Student: The target is a YdhG-like domain-containing protein from Micrococcales: MPALVLDGRPLLAVVVAKAHIGLYPFSPAALDTVRDDLAGFSSSKGTLRFSAQRPVPDDVLDRLVRARVAEIRSR

The starting minibinder is: MSNEEEMEILLEELGDVFFPTEEEKEEGRKEIEELKRLMRSNVEKIDENILNPVRTMIDIRRQNPGMTIEERIALVRFLIIIVRVLIDSQ

Co-folded model of the target and the binder:
Amino acid sequence: MPALVLDGRPLLAVVVAKAHIGLYPFSPAALDTVRDDLAGFSSSKGTLRFSAQRPVPDDVLDRLVRARVAEIRSR
Amino acid sequence: MSNEEEMEILLEELGDVFFPTEEEKEEGRKEIEELKRLMRSNVEKIDENILNPVRTMIDIRRQNPGMTIEERIALVRFLIIIVRVLIDSQ
């Protein structure tokens, strides 16, 4: 599974599937920071899924990435 | 090779790999130009932590030749977010 790396640690993995792009932040806690904004999106087992028909808002993606970066850097 | 030189090589490669035809380049132009502006405006902050996500997105596109144009645009938009967060976190 191809993963973005930060400071030698997995930041996020990206999975391209038939009907969506899956984002796996390696962190249930990071995903939890955006879970309330994900009504109407599929999320399971720590994976966020989005598609062209149902794009995830940029501010939600920003918060997810910021949460994971903070974990890696011990914020 | 300096980080700035490698950045420019990777940005050109990203654009060509994600949008290989002239029509596709026009479709993704806004996102590619936004990423270029972001990185070029912060060249002193560009390091391996920021270059690696760009490399990884190029690899993902190459491994998934069937990605739709909309998916490719969405992934570049996500890369912009990642790079912005990483720049901000320095």

Tutor: The structures and binding changes discussed here are all computed, not measured.

Student: Does the binder swap A74V loosen its hold on the target?

Tutor: No, the predicted hold becomes firmer. In the binder's fourth helix, A74 only grazes target F50, while valine rests against both F50 and A52. Its branched side chain probably fills that nonpolar spot better. This design becomes the parent, the best so far, on which the next step builds.

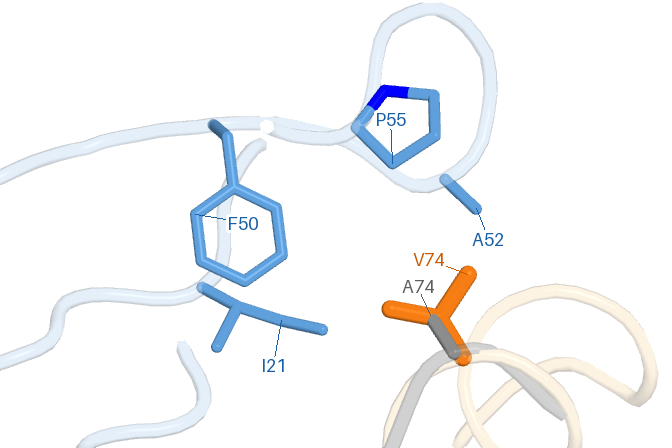
A74V beside target I21, F50, A52 and P55, with the old side chain gray, the new one orange and target residues blue. Only one of the repeated predictions is pictured each time, with dashes for its possible hydrogen bonds; the text follows the consensus of the predictions, so the two can differ.

Student: Sum up the effect of E71F, L75P and V85L together.

Tutor: A steep predicted decline. F71 spreads from target I21 to nearby residues and L85 adds target V69, but P75 loses target I21, and binder D88's salt bridge to target R66 disappears. Proline may disrupt helix 4, though its effect is not isolated. The parent stays.

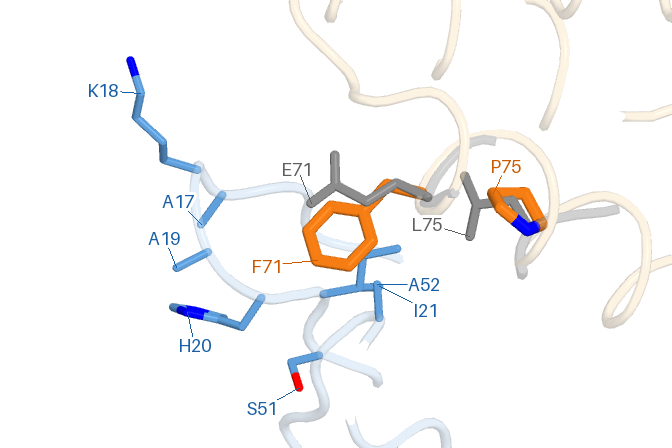
E71F and L75P near target A19, H20, I21, S51 and A52.

Student: Do P53Q, F78L and D88E give the target a stronger partner?

Tutor: Yes, a stronger one in the prediction. In helix 3, Q53 keeps contact with target L4 and adds a hydrogen bond to the V5 backbone. L78 keeps target L12 but gives up L23 and L61, while E88 preserves the salt bridge to target R66. No single swap can take the credit, and all three enter the parent.

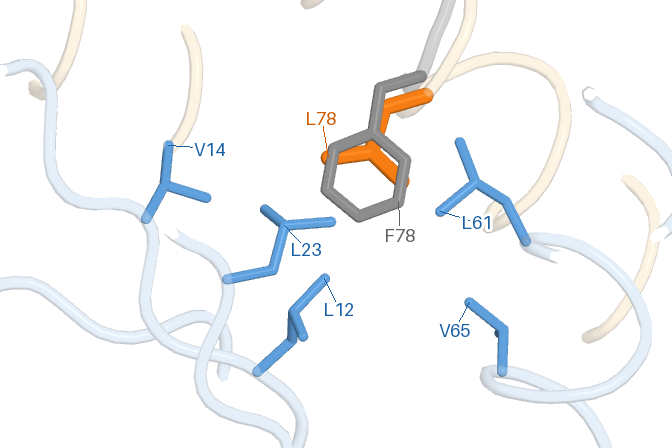
F78L among target L12, V14, L23, L61 and V65.

Student: Does I81V weaken the grip?

Tutor: No, the modelled grip is about the same. The shorter valine loses target V65 but still lies against D58, L61 and D62 on a target helix, which seems to be enough. The parent keeps I81.

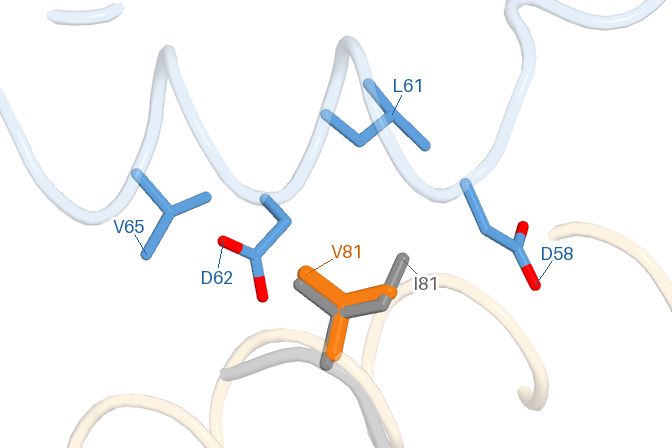
I81V facing target D58, L61, D62 and V65.

Student: What is the effect of N49M?

Tutor: Negligible, as predicted. N49 in helix 3 touches target L6 and hydrogen-bonds to the side chain and backbone of D7. Methionine touches both residues without those bonds, so the bonds appear replaceable. N49 stays.

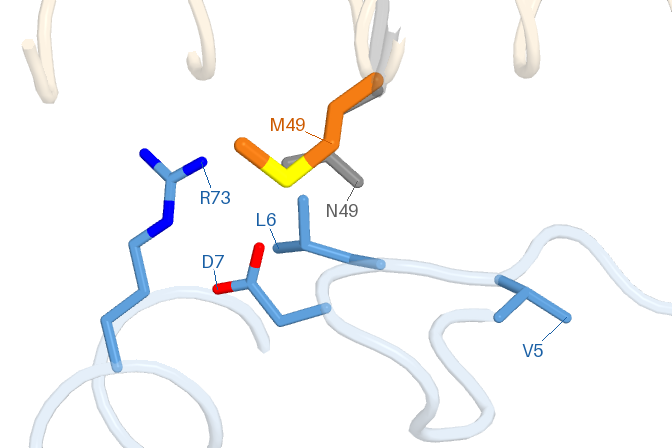
N49M near target V5, L6, D7 and R73.

Student: Does R77S make a stronger partner than the parent?

Tutor: No, the prediction is an equivalent one. Serine gives up the salt bridge to target D58 and finds no lasting contact. Water competes for charged groups, which may explain why the bridge adds little. R77 remains.

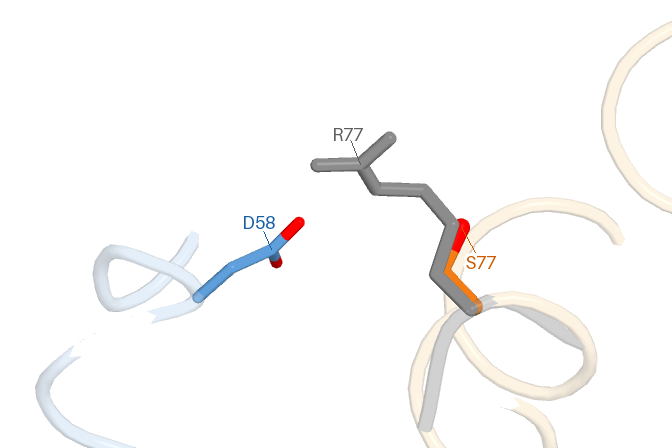
R77S opposite target D58.

Student: Is the hold reduced by L75G?

Tutor: No, the computed hold is essentially unaffected. L75 leans on target V14, and glycine has no side chain to replace it, suggesting this contact carries little weight. The swap is not kept.

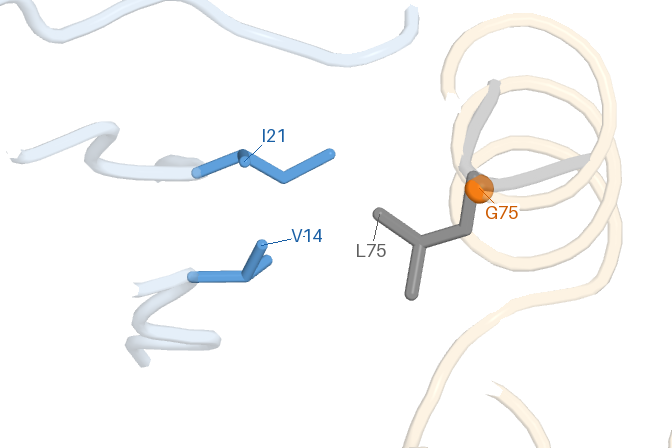
L75G beside target V14 and I21.

Student: What is the short verdict on Q53L, I60M and V74R?

Tutor: A large decline in predicted binding. L53 loses the hydrogen bond to target V5, and M60 loses target P2. R74 leaves target I21, F50 and A52, touching only P55. A long, charged side chain plausibly suits that nonpolar patch poorly, but the other swaps may share the blame. The parent stands.

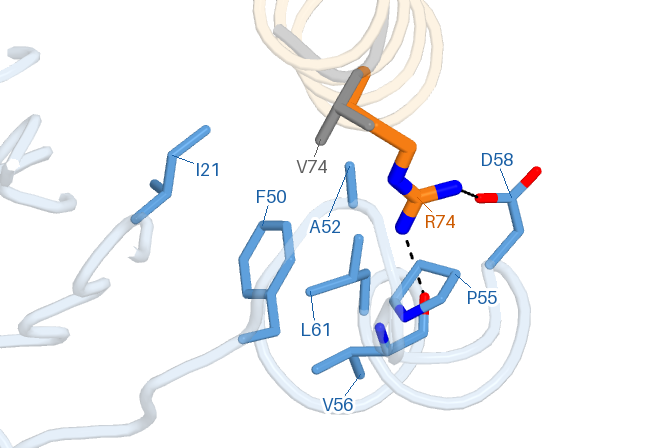
V74R near target I21, F50, A52, P55 and D58.

Student: Would T56F, Q63M and I81M yield a stronger partner?

Tutor: No, a weaker one is expected. F56 extends from target L4 to P2, A3 and V14, while binder I60 loses V14, perhaps through crowding. Position 63 still only skims target P2, and M81 loses target V65. None is carried forward.

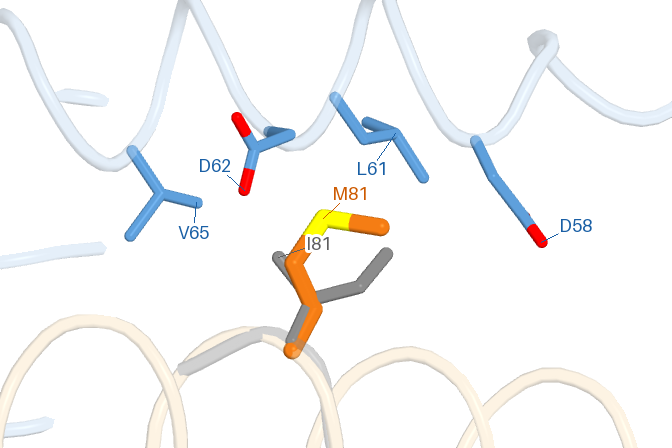
I81M facing target D58, L61, D62 and V65.

Student: Does E71R lessen the binder's hold?

Tutor: Yes, the predicted hold is reduced. Arginine keeps target I21, adds A19 and hydrogen-bonds to the K18 backbone, so the contacts do not explain the drop. Placing a positive charge near target K18 is one possible cost. The parent is unchanged.

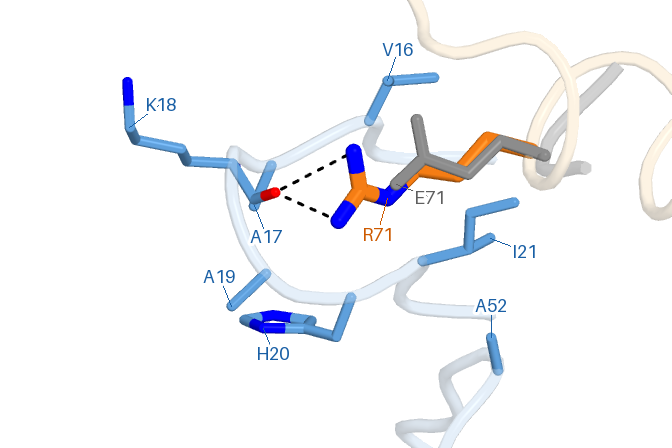
E71R beside target K18, A19, H20 and I21.

Student: Briefly, what change comes from L75Y?

Tutor: Almost none in modelled binding. Tyrosine keeps target V14 and also reaches V16 and I21. Since glycine does about as well, side-chain size seems to matter little here. L75 stays.

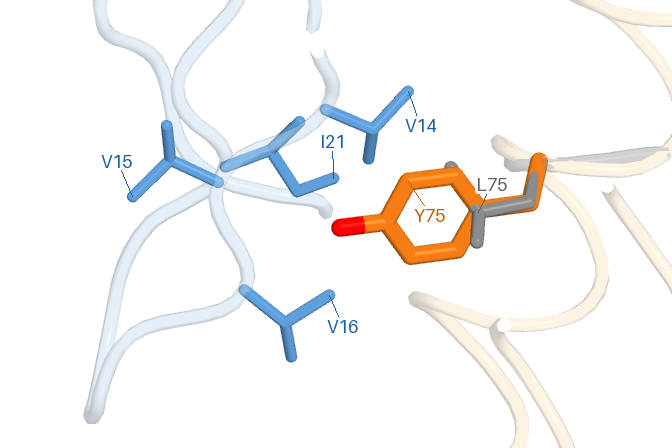
L75Y alongside target V14, V15, V16 and I21.

Student: Does the target get a stronger partner with T56I and R77F?

Tutor: No, a far weaker one by prediction. I56 adds target V5 to its L4 contact, while binder Q53 loses L4. F77 trades its salt bridge for packing against target D58 and L61, and binder R84 pairs with D58 instead. These contacts do not clearly account for so large a fall. Both swaps are dropped.

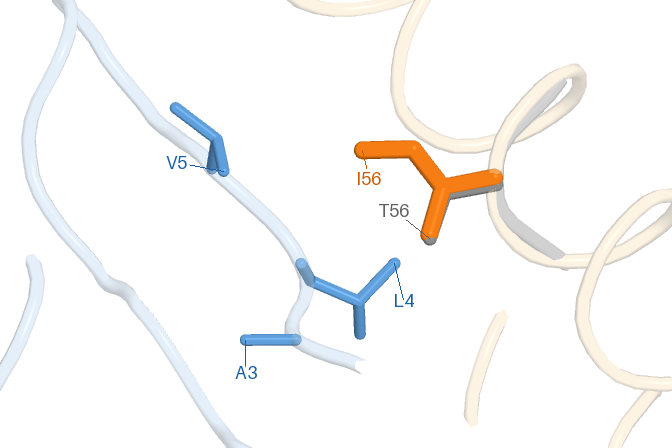
T56I beside target A3, L4 and V5.

Student: Does Q53F loosen the grip?

Tutor: No, the expected grip hardly moves. Phenylalanine loses the hydrogen bond to target V5 but touches L6 and L11 as well as L4. Meanwhile, binder helix 4 loses some contact with target V65 and V69. Gains and losses may cancel, and Q53 remains.

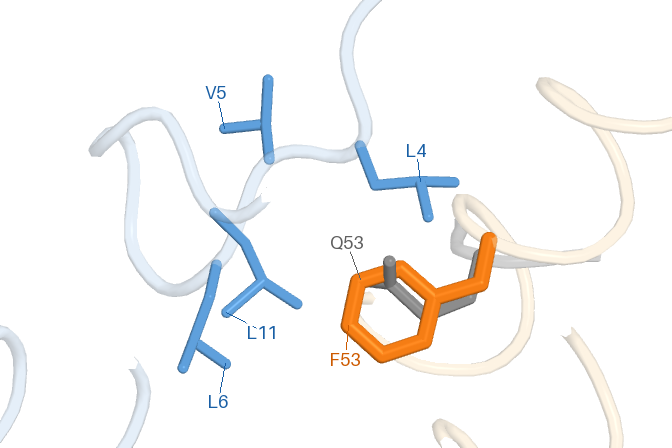
Q53F among target L4, V5, L6 and L11.

Student: Give me a verdict on the effect of E88F.

Tutor: Neutral, as computed. The salt bridge to target R66 vanishes, and the ring settles on nothing in the target, so this charge pair also looks dispensable. The parent keeps E88.

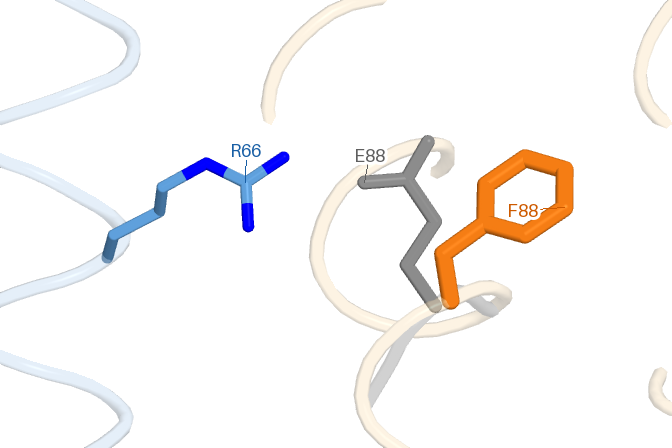
E88F opposite target R66.

Student: Do E70K and E71Q make a stronger partner than the parent?

Tutor: Yes, a stronger one is predicted. Position 70 only brushes target A52 either way. Q71 keeps target I21, adds A52 and hydrogen-bonds to the A17 backbone, while binder V74 gains target P55. The neutral amide may suit this loop, or the overall shift in charge may help. Both swaps join the parent, their effects unseparated.

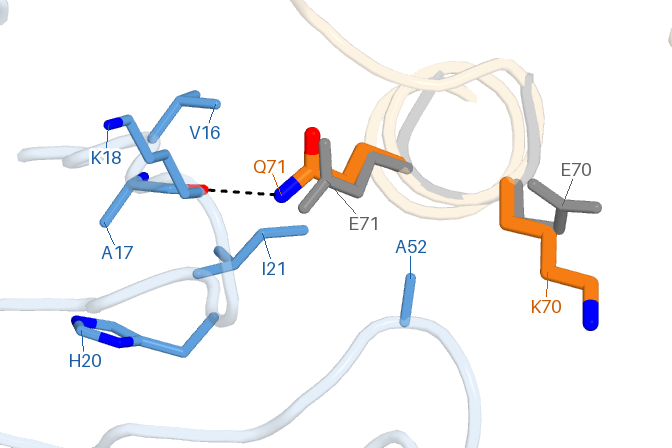
E71Q and E70K near target A17, K18, I21 and A52.

Student: Do L78V and I81S reduce the hold?

Tutor: Yes, the modelled hold weakens. V78 shifts from target L12 to L23 and L61. S81 keeps target L61 and hydrogen-bonds to D62, but loses D58 and V65. The new polar bonds may not repay the lost nonpolar bulk. Neither swap is kept.

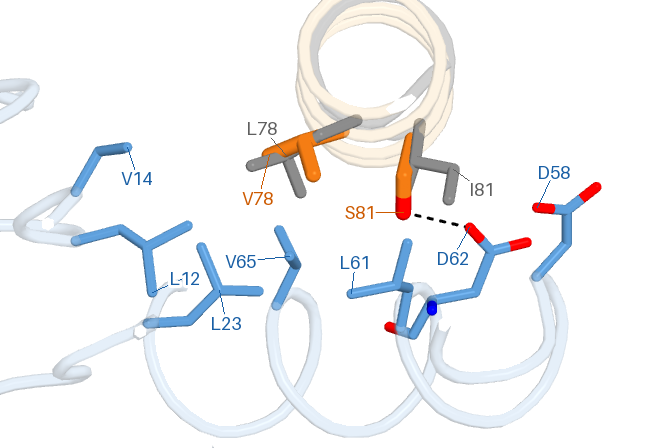
I81S and L78V among target L12, L23, L61, D62 and V65.

Student: Summarize the consequence of Q53M, M67Q and K70F.

Tutor: A predicted decline. M53 exchanges the bond to target V5 for contact with L6 and L11, and Q67, in a binder loop, nearly lets go of target V16. F70 settles on target S51, A52 and P55, possibly displacing binder Q71 and V74, which both lose A52. The parent stays.

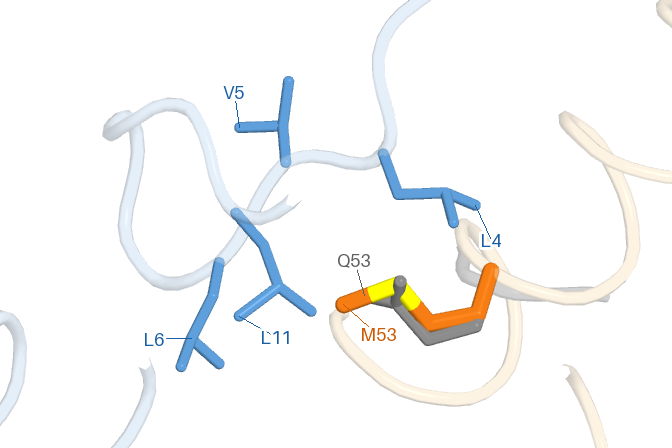
Q53M among target L4, V5, L6 and L11.

Student: Is the binder a stronger partner with T56V and I81H?

Tutor: No, it is computed to be much weaker. V56 touches target L4 as threonine does. H81 hydrogen-bonds to target D58 but loses V65, and binder Q71 and V74 again lose target A52. A polar ring may fit poorly where isoleucine sits, though T56V could contribute. Both are set aside.

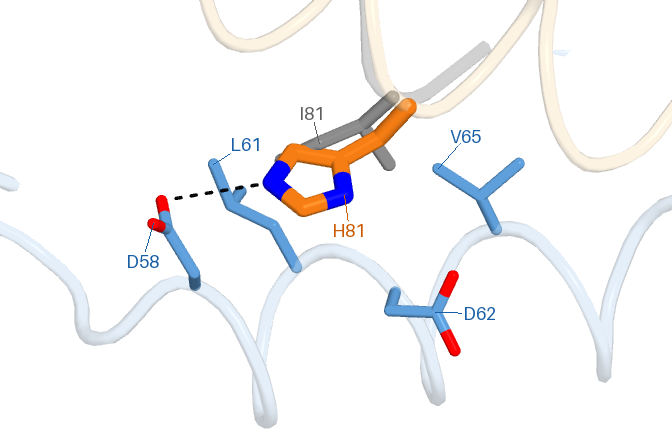
I81H facing target D58, L61, D62 and V65.

Student: Does E88S weaken the hold?

Tutor: No, the predicted hold is much the same. A hydrogen bond to target R66 replaces the salt bridge, and the outcome fits the tolerance seen with phenylalanine. E88 stays.

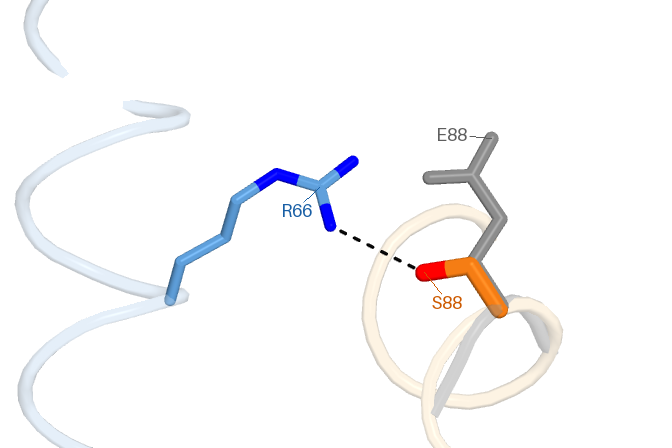
E88S opposite target R66.

Student: Which design is best overall?

Tutor: The current parent, with P53Q, E70K, E71Q, A74V, F78L and D88E. It is predicted to bind far better than the start, with a confidently modelled interface.

Its sequence is: MSNEEEMEILLEELGDVFFPTEEEKEEGRKEIEELKRLMRSNVEKIDENILNQVRTMIDIRRQNPGMTIKQRIVLVRLLIIIVRVLIESQ

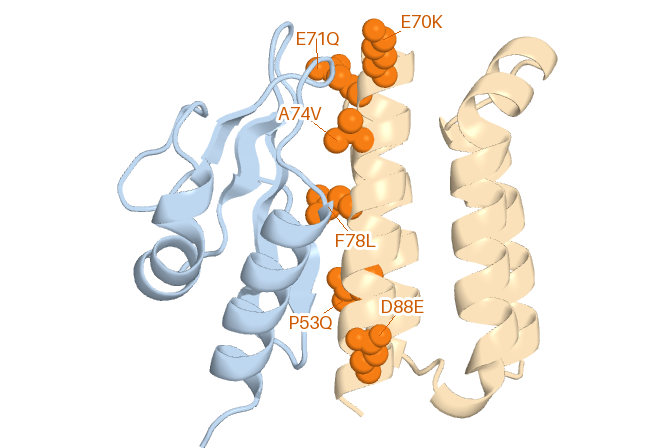
The whole final complex, with the target pale blue, the binder pale orange and side chains that differ from the start as orange spheres.

Student: What does this target want from a binder?

Tutor: The predictions favor moderately sized nonpolar side chains along helix 4. The clearest case is V74, against target I21, F50, A52 and P55. Binder L78 meets target L12, while I81, I82, V85 and L86 cover the target helix around L61, V65 and V69. Valine also serves at 81.

Around that core, they favor a design with glutamines at binder positions 53 and 71, bonding to the target backbone at V5 and A17, although each arrives with other swaps and phenylalanine does as well at 53. Binder T56, I60 and M67 rest on target L4, V14 and V16. Binder positions 49, 75, 77 and 88 tolerate the single swaps tried, so neither salt bridge appears essential.

The predictions disfavor arginine at 71. With less certainty, because the swaps come in groups, they also argue against arginine at 74, proline at 75, serine, histidine or methionine at 81, and replacing T56 with nonpolar residues. Extra contacts alone do not ensure better predicted binding.